User: The target is a Pseudomonas protein containing a LasR-specific antiactivator QslA domain, possibly just one domain of it: MHSPAFTRAHHPTGKLFTTHIPAADGQPALELFWLQDCQAAIDAGQRRAERWLMEKEPASLWAVLLVGREGQVPEGQRTAYEVAFLARLQQRLLAQEAGS

The starting binder is a nanobody: QVQLVESGGGSVQAGGSLRLSCAASGNSFSDYVFGWFRQGPGKEREGVASIFAVNGATYYTDSVKGRFTISQDNAKNTIYLQMNSLKPEDTAMYFCAGKPGKFFIKNSPLLYDYWGRGTQVTVSS

The two are predicted to dock like this:
Amino acid sequence: MHSPAFTRAHHPTGKLFTTHIPAADGQPALELFWLQDCQAAIDAGQRRAERWLMEKEPASLWAVLLVGREGQVPEGQRTAYEVAFLARLQQRLLAQEAGS
Amino acid sequence: QVQLVESGGGSVQAGGSLRLSCAASGNSFSDYVFGWFRQGPGKEREGVASIFAVNGATYYTDSVKGRFTISQDNAKNTIYLQMNSLKPEDTAMYFCAGKPGKFFIKNSPLLYDYWGRGTQVTVSS
């Protein structure tokens, strides 16, 4: 299963960093604005969610998210990681409902 | 807890200016993202401008860029919206809103925890 990657968009003022989550299955596209460059944490969160979805015997979702993110991202970027992780899973859940 | 009170609304001719104020009460003002939202007749509430209180970083929707300026006075815990070159399509109830945190999502009023009661802006042609 493959979903479009979350992408960076340039913010005109240069003071804010943006993340674009593409539209999917009745959900509109979202743009998020951050005070620091969180792209690495966004990418990591999305990739970890994709890996969890493909695991034959996955660990508990919340354990993977909350415990497994320790040491994966800087403290100030944990929210970006969590948002990306959960947003990717939400895309999958909504795609399953649309495809059923 | 944060309470928000808007003021400064009114009626003005097209091309005119108004300045809205949003007085925030409560602690931790600098921990918040504040935004101005507006809702015109028969329309959904939409985001207009946002500011991170911690450092003053701002965002504007395309329809108001160059005409509206959001700013803050940390000593008074107050957020302002200077509205210049007003157009009839700017007519709406304007709301100040706040949420804690280090990010916001474009045009997502449902994620804001605190809201003022709104102030009406009417722009005559």

How does it sit on the target?

Model: All structures and binding effects here are inferred by computation, not observed. Numbering runs sequentially along each chain, without an antibody scheme.

The binder's CDR3 lies along a target strand, with backbone hydrogen bonds from F104 to target F33 and from K106 to target E31. Binder F103 rests against the target's L32, W34 and T79, and I105 against its L30 and L32. From CDR2, F52 covers target L16 and L35, A57 meets target K15 and L16, and Y59 leans on target F33. This design is the parent sequence until a round improves on it.

User: Does F52W+Y59A+F103T+F104W weaken binding?

Model: Yes, the prediction is much weaker binding. The variant has no reliable placement on the target. Binder positions 59 and 103 lose aromatic rings that met target F33 and W34, while 52 and 104 get larger ones. The blame cannot be divided from this round.

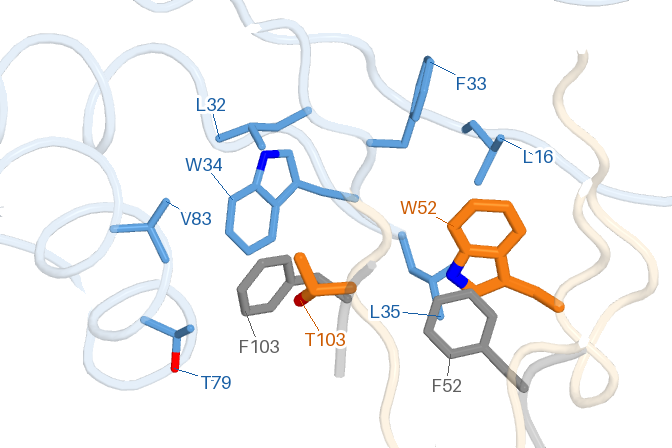
F52W and F103T near target L16, L32, W34 and L35, with old side chains gray, new ones orange and target residues blue. Here and below, any dashes link polar atoms that lie close in one sampled model; a bond that most other predictions lack is treated as absent in the text.

User: Is the binder improved by F52Y?

Model: It appears not; predicted binding stays about level, so the parent sequence stands. Tyrosine keeps the contacts with target L16 and L35 and adds a hydrogen bond to the backbone of target F33, while binder F104 reaches L16. The site seems to accept the hydroxyl without rewarding it.

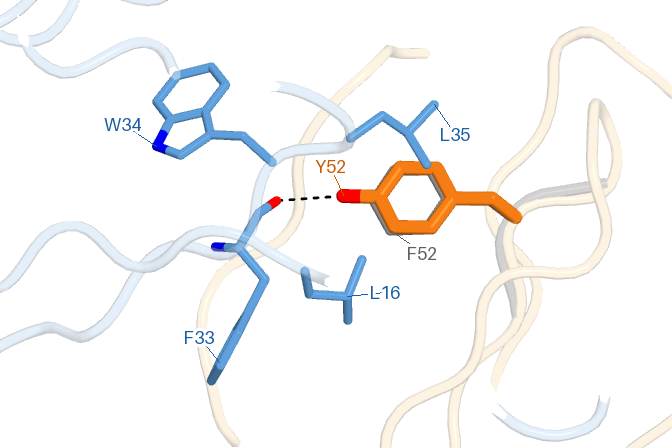
F52Y beside target L16, F33 and L35, with the old binder laid onto the new pose.

User: Is the F52M+A57L+K102P+F104Y variant a poorer binder than the parent sequence?

Model: Yes, it is predicted to be far poorer, and its position is unresolved. Methionine removes the ring over target L16 and L35, leucine adds bulk near target K15, and tyrosine alters a residue facing target F33. Proline may also distort CDR3 just before its backbone pairing. Any of these could contribute.

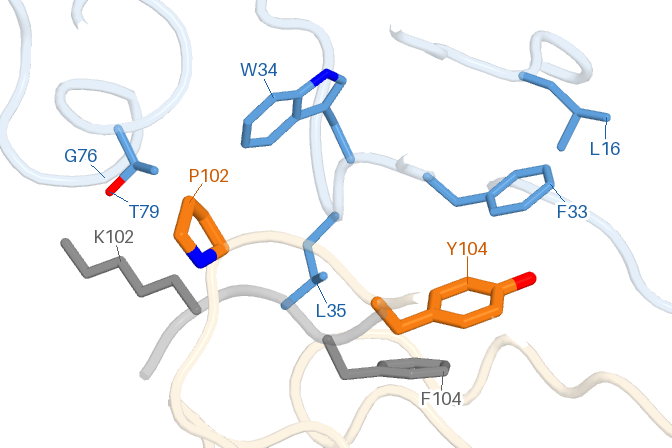
F104Y and K102P near target L16, F33, W34 and G76.

User: Is F52P+Y59T+F103M+I105N likely to harm binding?

Model: Yes, it is likely very harmful. No dependable complex emerges. The binder gives up aromatic rings at 52, 59 and 103, and polar asparagine replaces the isoleucine that met target L30 and L32. Together these probably strip too much hydrophobic surface.

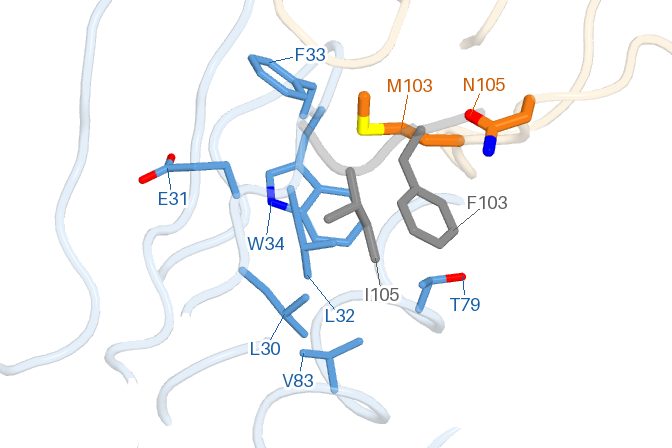
F103M and I105N near target L30, L32, W34 and T79.

User: What happens to binding with F52W alone?

Model: It probably deteriorates. Phenylalanine fitted against target L16 and L35, but the tryptophan variant cannot be placed with confidence. Since tyrosine is tolerated, the wider double ring may be too bulky there.

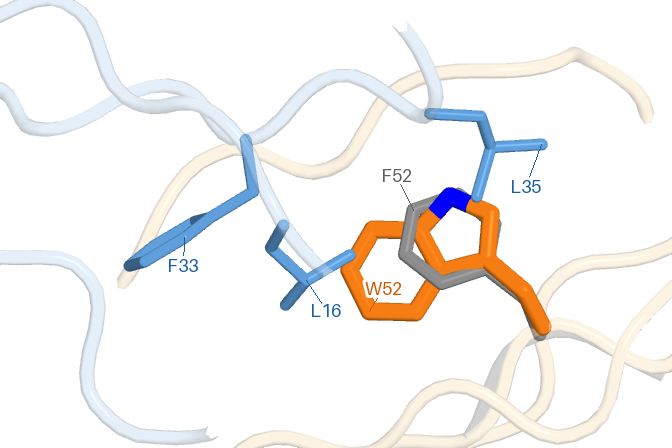
F52W beside target L16, F33 and L35.

User: In what direction, if any, would F52W+Y59A move binding?

Model: Sharply downward, by prediction, again with no settled pose. The drop is larger than with F52W alone, which suggests that binder Y59's ring against target F33 provides support that alanine cannot.

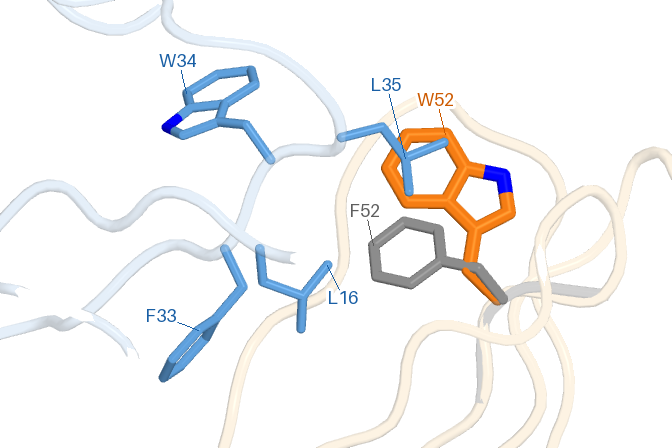
F52W near target L16, W34 and L35, with the variant laid onto the earlier design's pose.

User: Does F52I+Y59R+F104R+I105G weaken binding?

Model: Yes, it is expected to weaken it greatly, and the model finds no convincing arrangement. Charged arginines replace the binder rings that met target F33, glycine removes the side chain facing target L30 and L32, and position 52 loses its ring. This looks a poor match for a largely nonpolar surface, though no substitution is isolated.

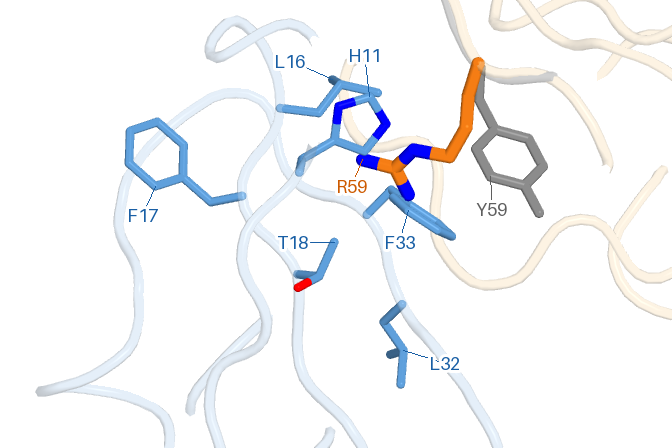
Y59R near target H11, L16, T18 and F33, with the variant laid onto the earlier design's pose.

User: Is the binder improved by T58S+K102M?

Model: It appears so; predicted binding rises, and this becomes the parent sequence. Binder K102 only grazed target F33, W34 and L35, whereas methionine settles against G76 on a target helix. Binder F52 also gains target W34, and position 58 remains peripheral. An uncharged side chain may suit the helix better, but the credit belongs to the pair.

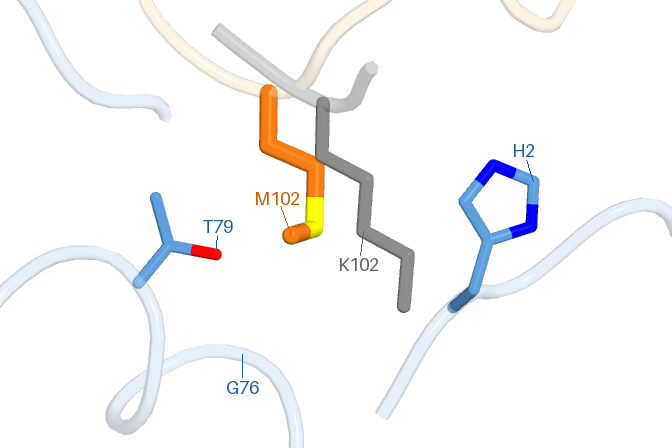
K102M near target H2, G76 and T79.

User: Is the S30G+F52H variant a poorer binder than the parent sequence?

Model: Yes, far poorer in the prediction, with no trustworthy pose. Binder S30 had no steady target contact, while F52 lay against target L16, W34 and L35. The smaller, more polar histidine is thus the likelier cause, although glycine could loosen CDR1.

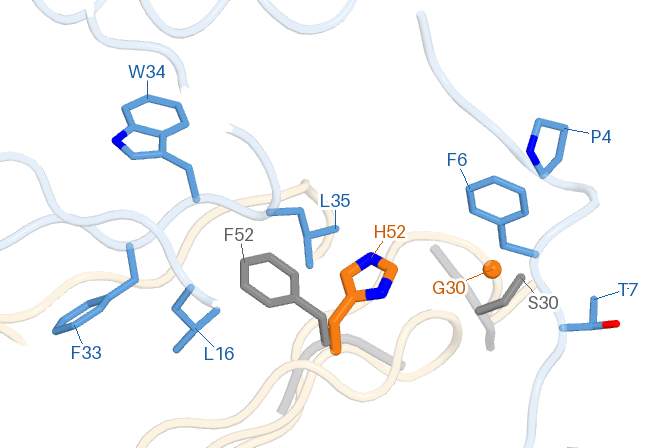
F52H and S30G with target P4, F6, L16, W34 and L35, the variant laid onto the earlier design's pose.

User: Is D31I+G56L+F103K+F104W likely to harm binding?

Model: Yes, likely severely, and where the variant sits is unclear. Binder D31 and G56 made no lasting contacts. Lysine, however, brings a charge where F103 met target L32, W34, T79 and V83, and tryptophan enlarges the residue against target F33. The CDR3 substitutions are the natural suspects.

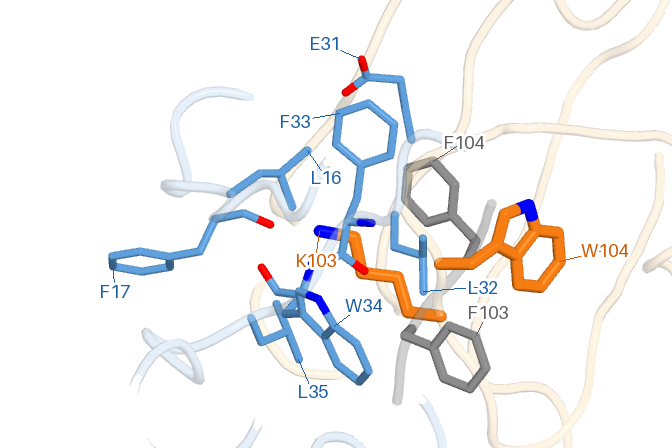
F103K and F104W near target L16, L32, F33 and W34, with the variant laid onto the earlier design's pose.

User: What happens to binding when the binder carries P109A?

Model: It probably improves, and P109A joins the parent sequence. Neither proline nor alanine here touches the target steadily, so direct contact does not explain the gain. The pose shifts, and binder V54 comes against target L35. Removing proline's backbone constraint may let CDR3 settle differently.

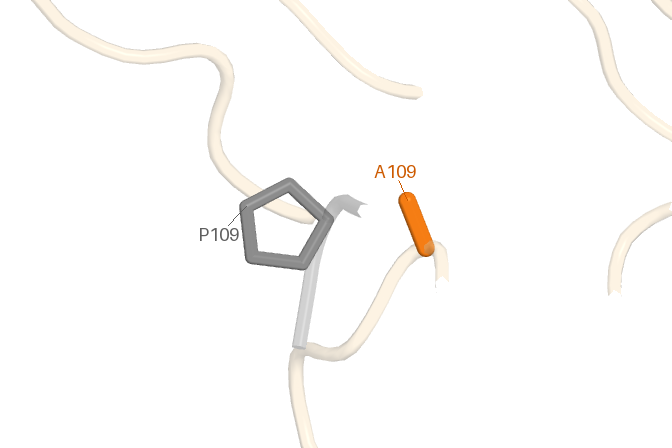
P109A, with no target residue close enough to be drawn.

User: In what direction, if any, would V54K+N55D+A57S+F104I move binding?

Model: Steeply downward, according to the model. The pose shifts and binder position 54 slips almost clear of target L35. Position 55 trades a backbone hydrogen bond with target G14 for contact with L35, and 57 loses target G14 and K15. Isoleucine at 104 keeps its backbone bond to target F33 but loses target L16. Preserving that bond is apparently not enough.

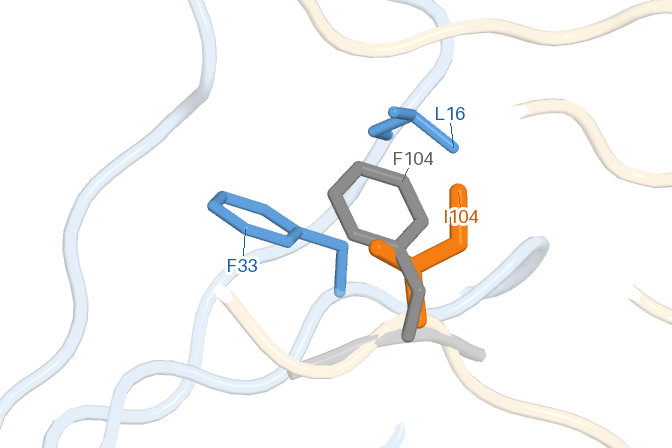
F104I beside target L16 and F33.

User: Does F52L weaken binding?

Model: Yes, a large loss is predicted. Binder F52 now touches target L16, F33, W34 and L35, and with leucine no reliable pose remains. Leucine is hydrophobic too, so the flat ring's shape probably matters.

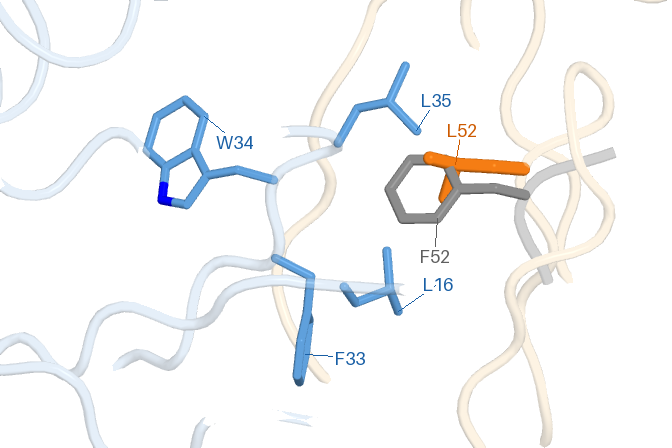
F52L beside target L16, F33, W34 and L35.

User: Is the binder improved by F52R+K106Y?

Model: It appears not; computed binding falls heavily and the placement becomes uncertain. Arginine brings charge to the nonpolar site around target L16 and L35. Tyrosine cannot make the salt bridge that binder K106 forms with target E31 in this parent sequence. Either could be costly.

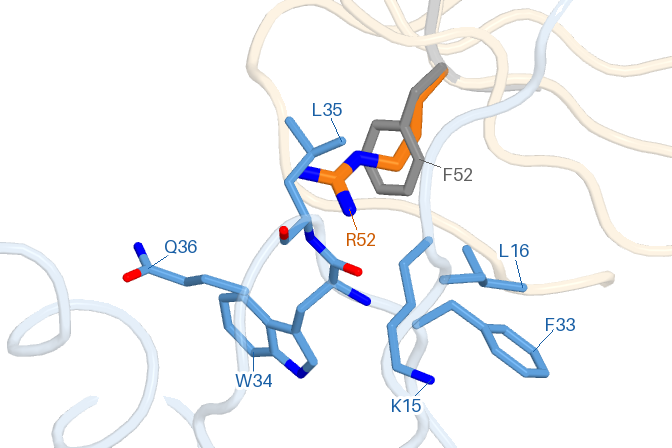
F52R near target L16, F33, W34 and L35, with the variant laid onto the earlier design's pose.

User: Is the V33I+V54S+N55S+M102W variant a poorer binder than the parent sequence?

Model: No, it is predicted to bind better and becomes the parent sequence. Binder M102 had come to only skim the target, while tryptophan lies against target W34, E75, G76 and T79. Glycine's lack of a side chain may leave room on the helix for a broad ring. The serines give up firm contact with target L35 and the bond to target G14, and binder I33 makes no steady contact. Tryptophan is a plausible source of the gain, but it is not isolated.

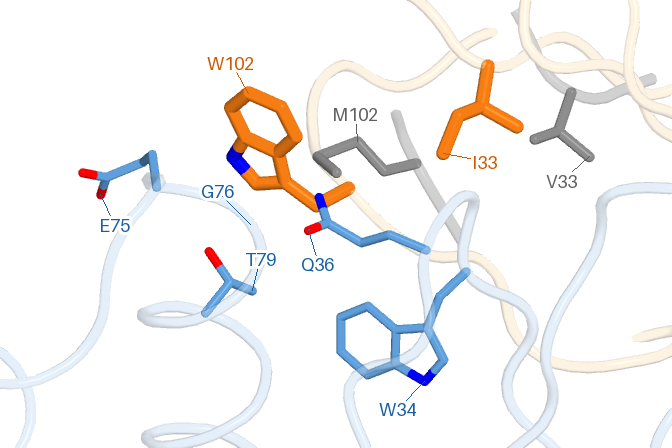
M102W and V33I with target W34, E75, G76 and T79.

User: Is F52L likely to harm binding in this parent sequence?

Model: Yes, it is likely very harmful here too. This time a pose is available: leucine keeps target L35 but loses L16 and W34. Binder W102 gains contact and a backbone hydrogen bond with L35 while leaving target T79. That supports the idea that the ring at 52 spans a patch that leucine cannot cover.

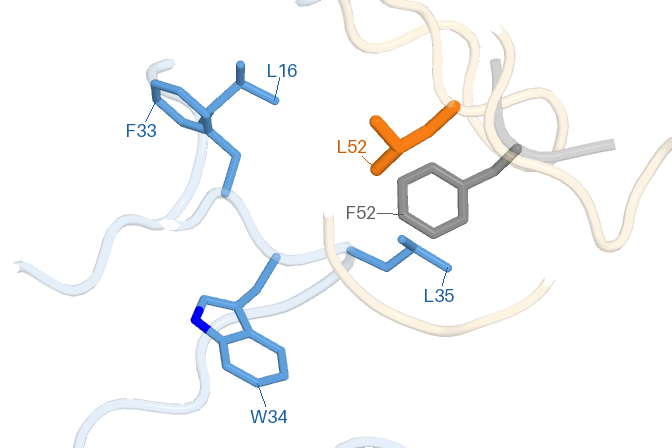
F52L near target L16, F33, W34 and L35.

User: What happens to binding with S58T+W102D?

Model: It probably deteriorates. Binder S58 makes a hydrogen bond to target T13 in the parent sequence, which threonine loses. Aspartate only brushes the surface that W102 covered, and its charge may be unwelcome near target E75. Both positions lose contact, so both may matter.

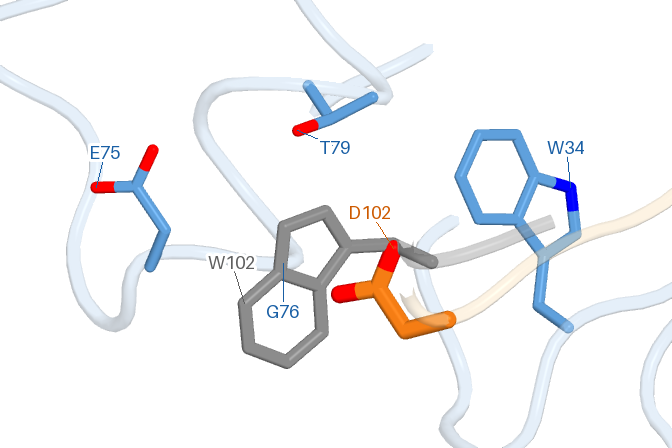
W102D near target W34, E75, G76 and T79.

User: In what direction, if any, would F104R move binding?

Model: Far downward, in the prediction, with no well-defined complex. Binder F104 lay against target L16 and F33 and bonded to the F33 backbone. Arginine could in principle make that same bond, so the loss points to the side chain, with a flexible, charged group replacing a nonpolar ring.

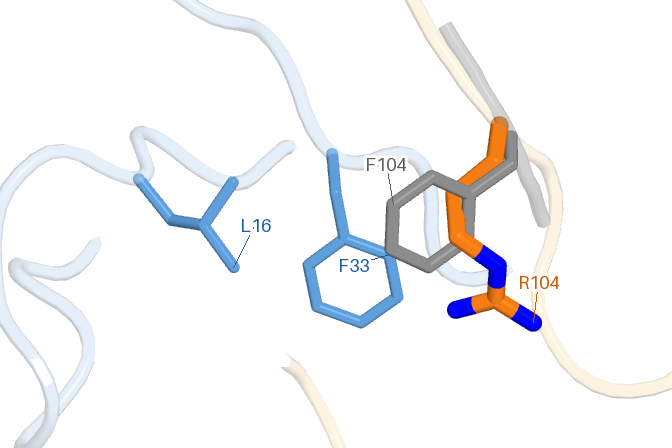
F104R beside target L16 and F33.

User: Does F103M weaken binding?

Model: Yes, it is predicted to weaken it greatly. Methionine keeps target L32 and W34 but no longer reaches T79 and V83 on the helix. The neighbouring binder W102 also loses target W34 and T79. Phenylalanine seems to bridge strand and helix while helping to hold that tryptophan in place.

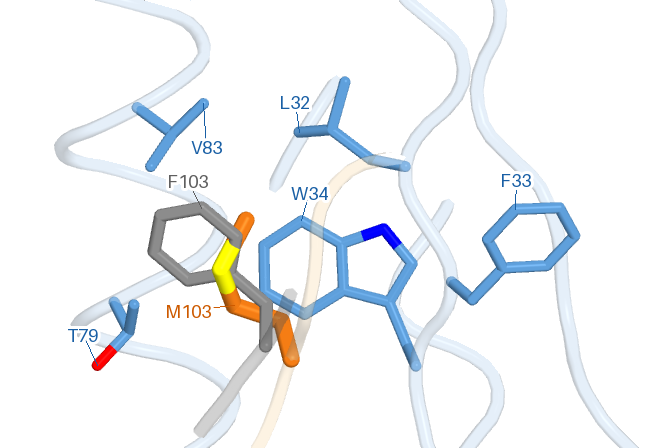
F103M near target L32, W34, T79 and V83.

User: Which design comes out best?

Model: The one carrying V33I+V54S+N55S+T58S+K102W+P109A relative to the start: QVQLVESGGGSVQAGGSLRLSCAASGNSFSDYIFGWFRQGPGKEREGVASIFASSGASYYTDSVKGRFTISQDNAKNTIYLQMNSLKPEDTAMYFCAGKPGWFFIKNSALLYDYWGRGTQVTVSS

It is predicted to bind far better than the starting design, with moderate confidence in the modelled interface.

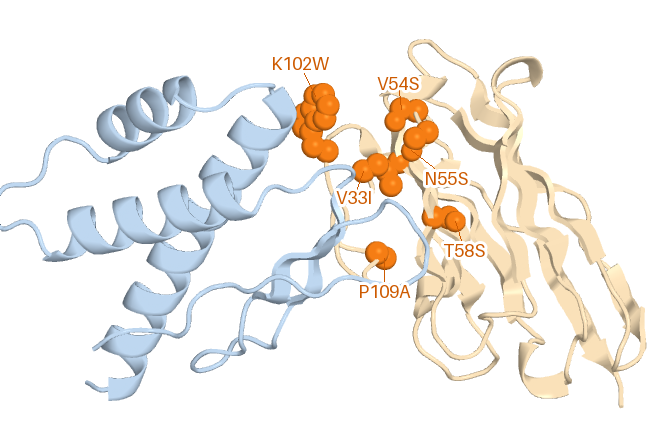
The whole final complex, with the target pale blue, the binder pale orange and side chains that differ from the start as orange spheres.

User: What does this target want from a binder?

Model: The predictions favor a CDR3 that pairs with the target strand, through backbone bonds from binder 104 to target F33 and from binder 106 to target E31, surrounded by aromatic side chains. They favor phenylalanine at 103 to link target L32 and W34 with T79 and V83, and phenylalanine at 104 against target L16 and F33. At 52, over target L16 and L35, they favor phenylalanine, with tyrosine about equal in the starting design.

The support is less direct for tryptophan at 102 against the helix, serine at 58 by target T13, Y59 against target F33, I105 against target L32 and K106 beside target E31, since these only change in combination. Alanine is favored over proline at 109, away from the contact surface.

The predictions argue against leucine or tryptophan at 52, methionine at 103 and arginine at 104, and against replacing several core aromatic residues at once. Hydrophobicity alone does not appear sufficient: this surface seems to prefer rings of a fitting size and shape.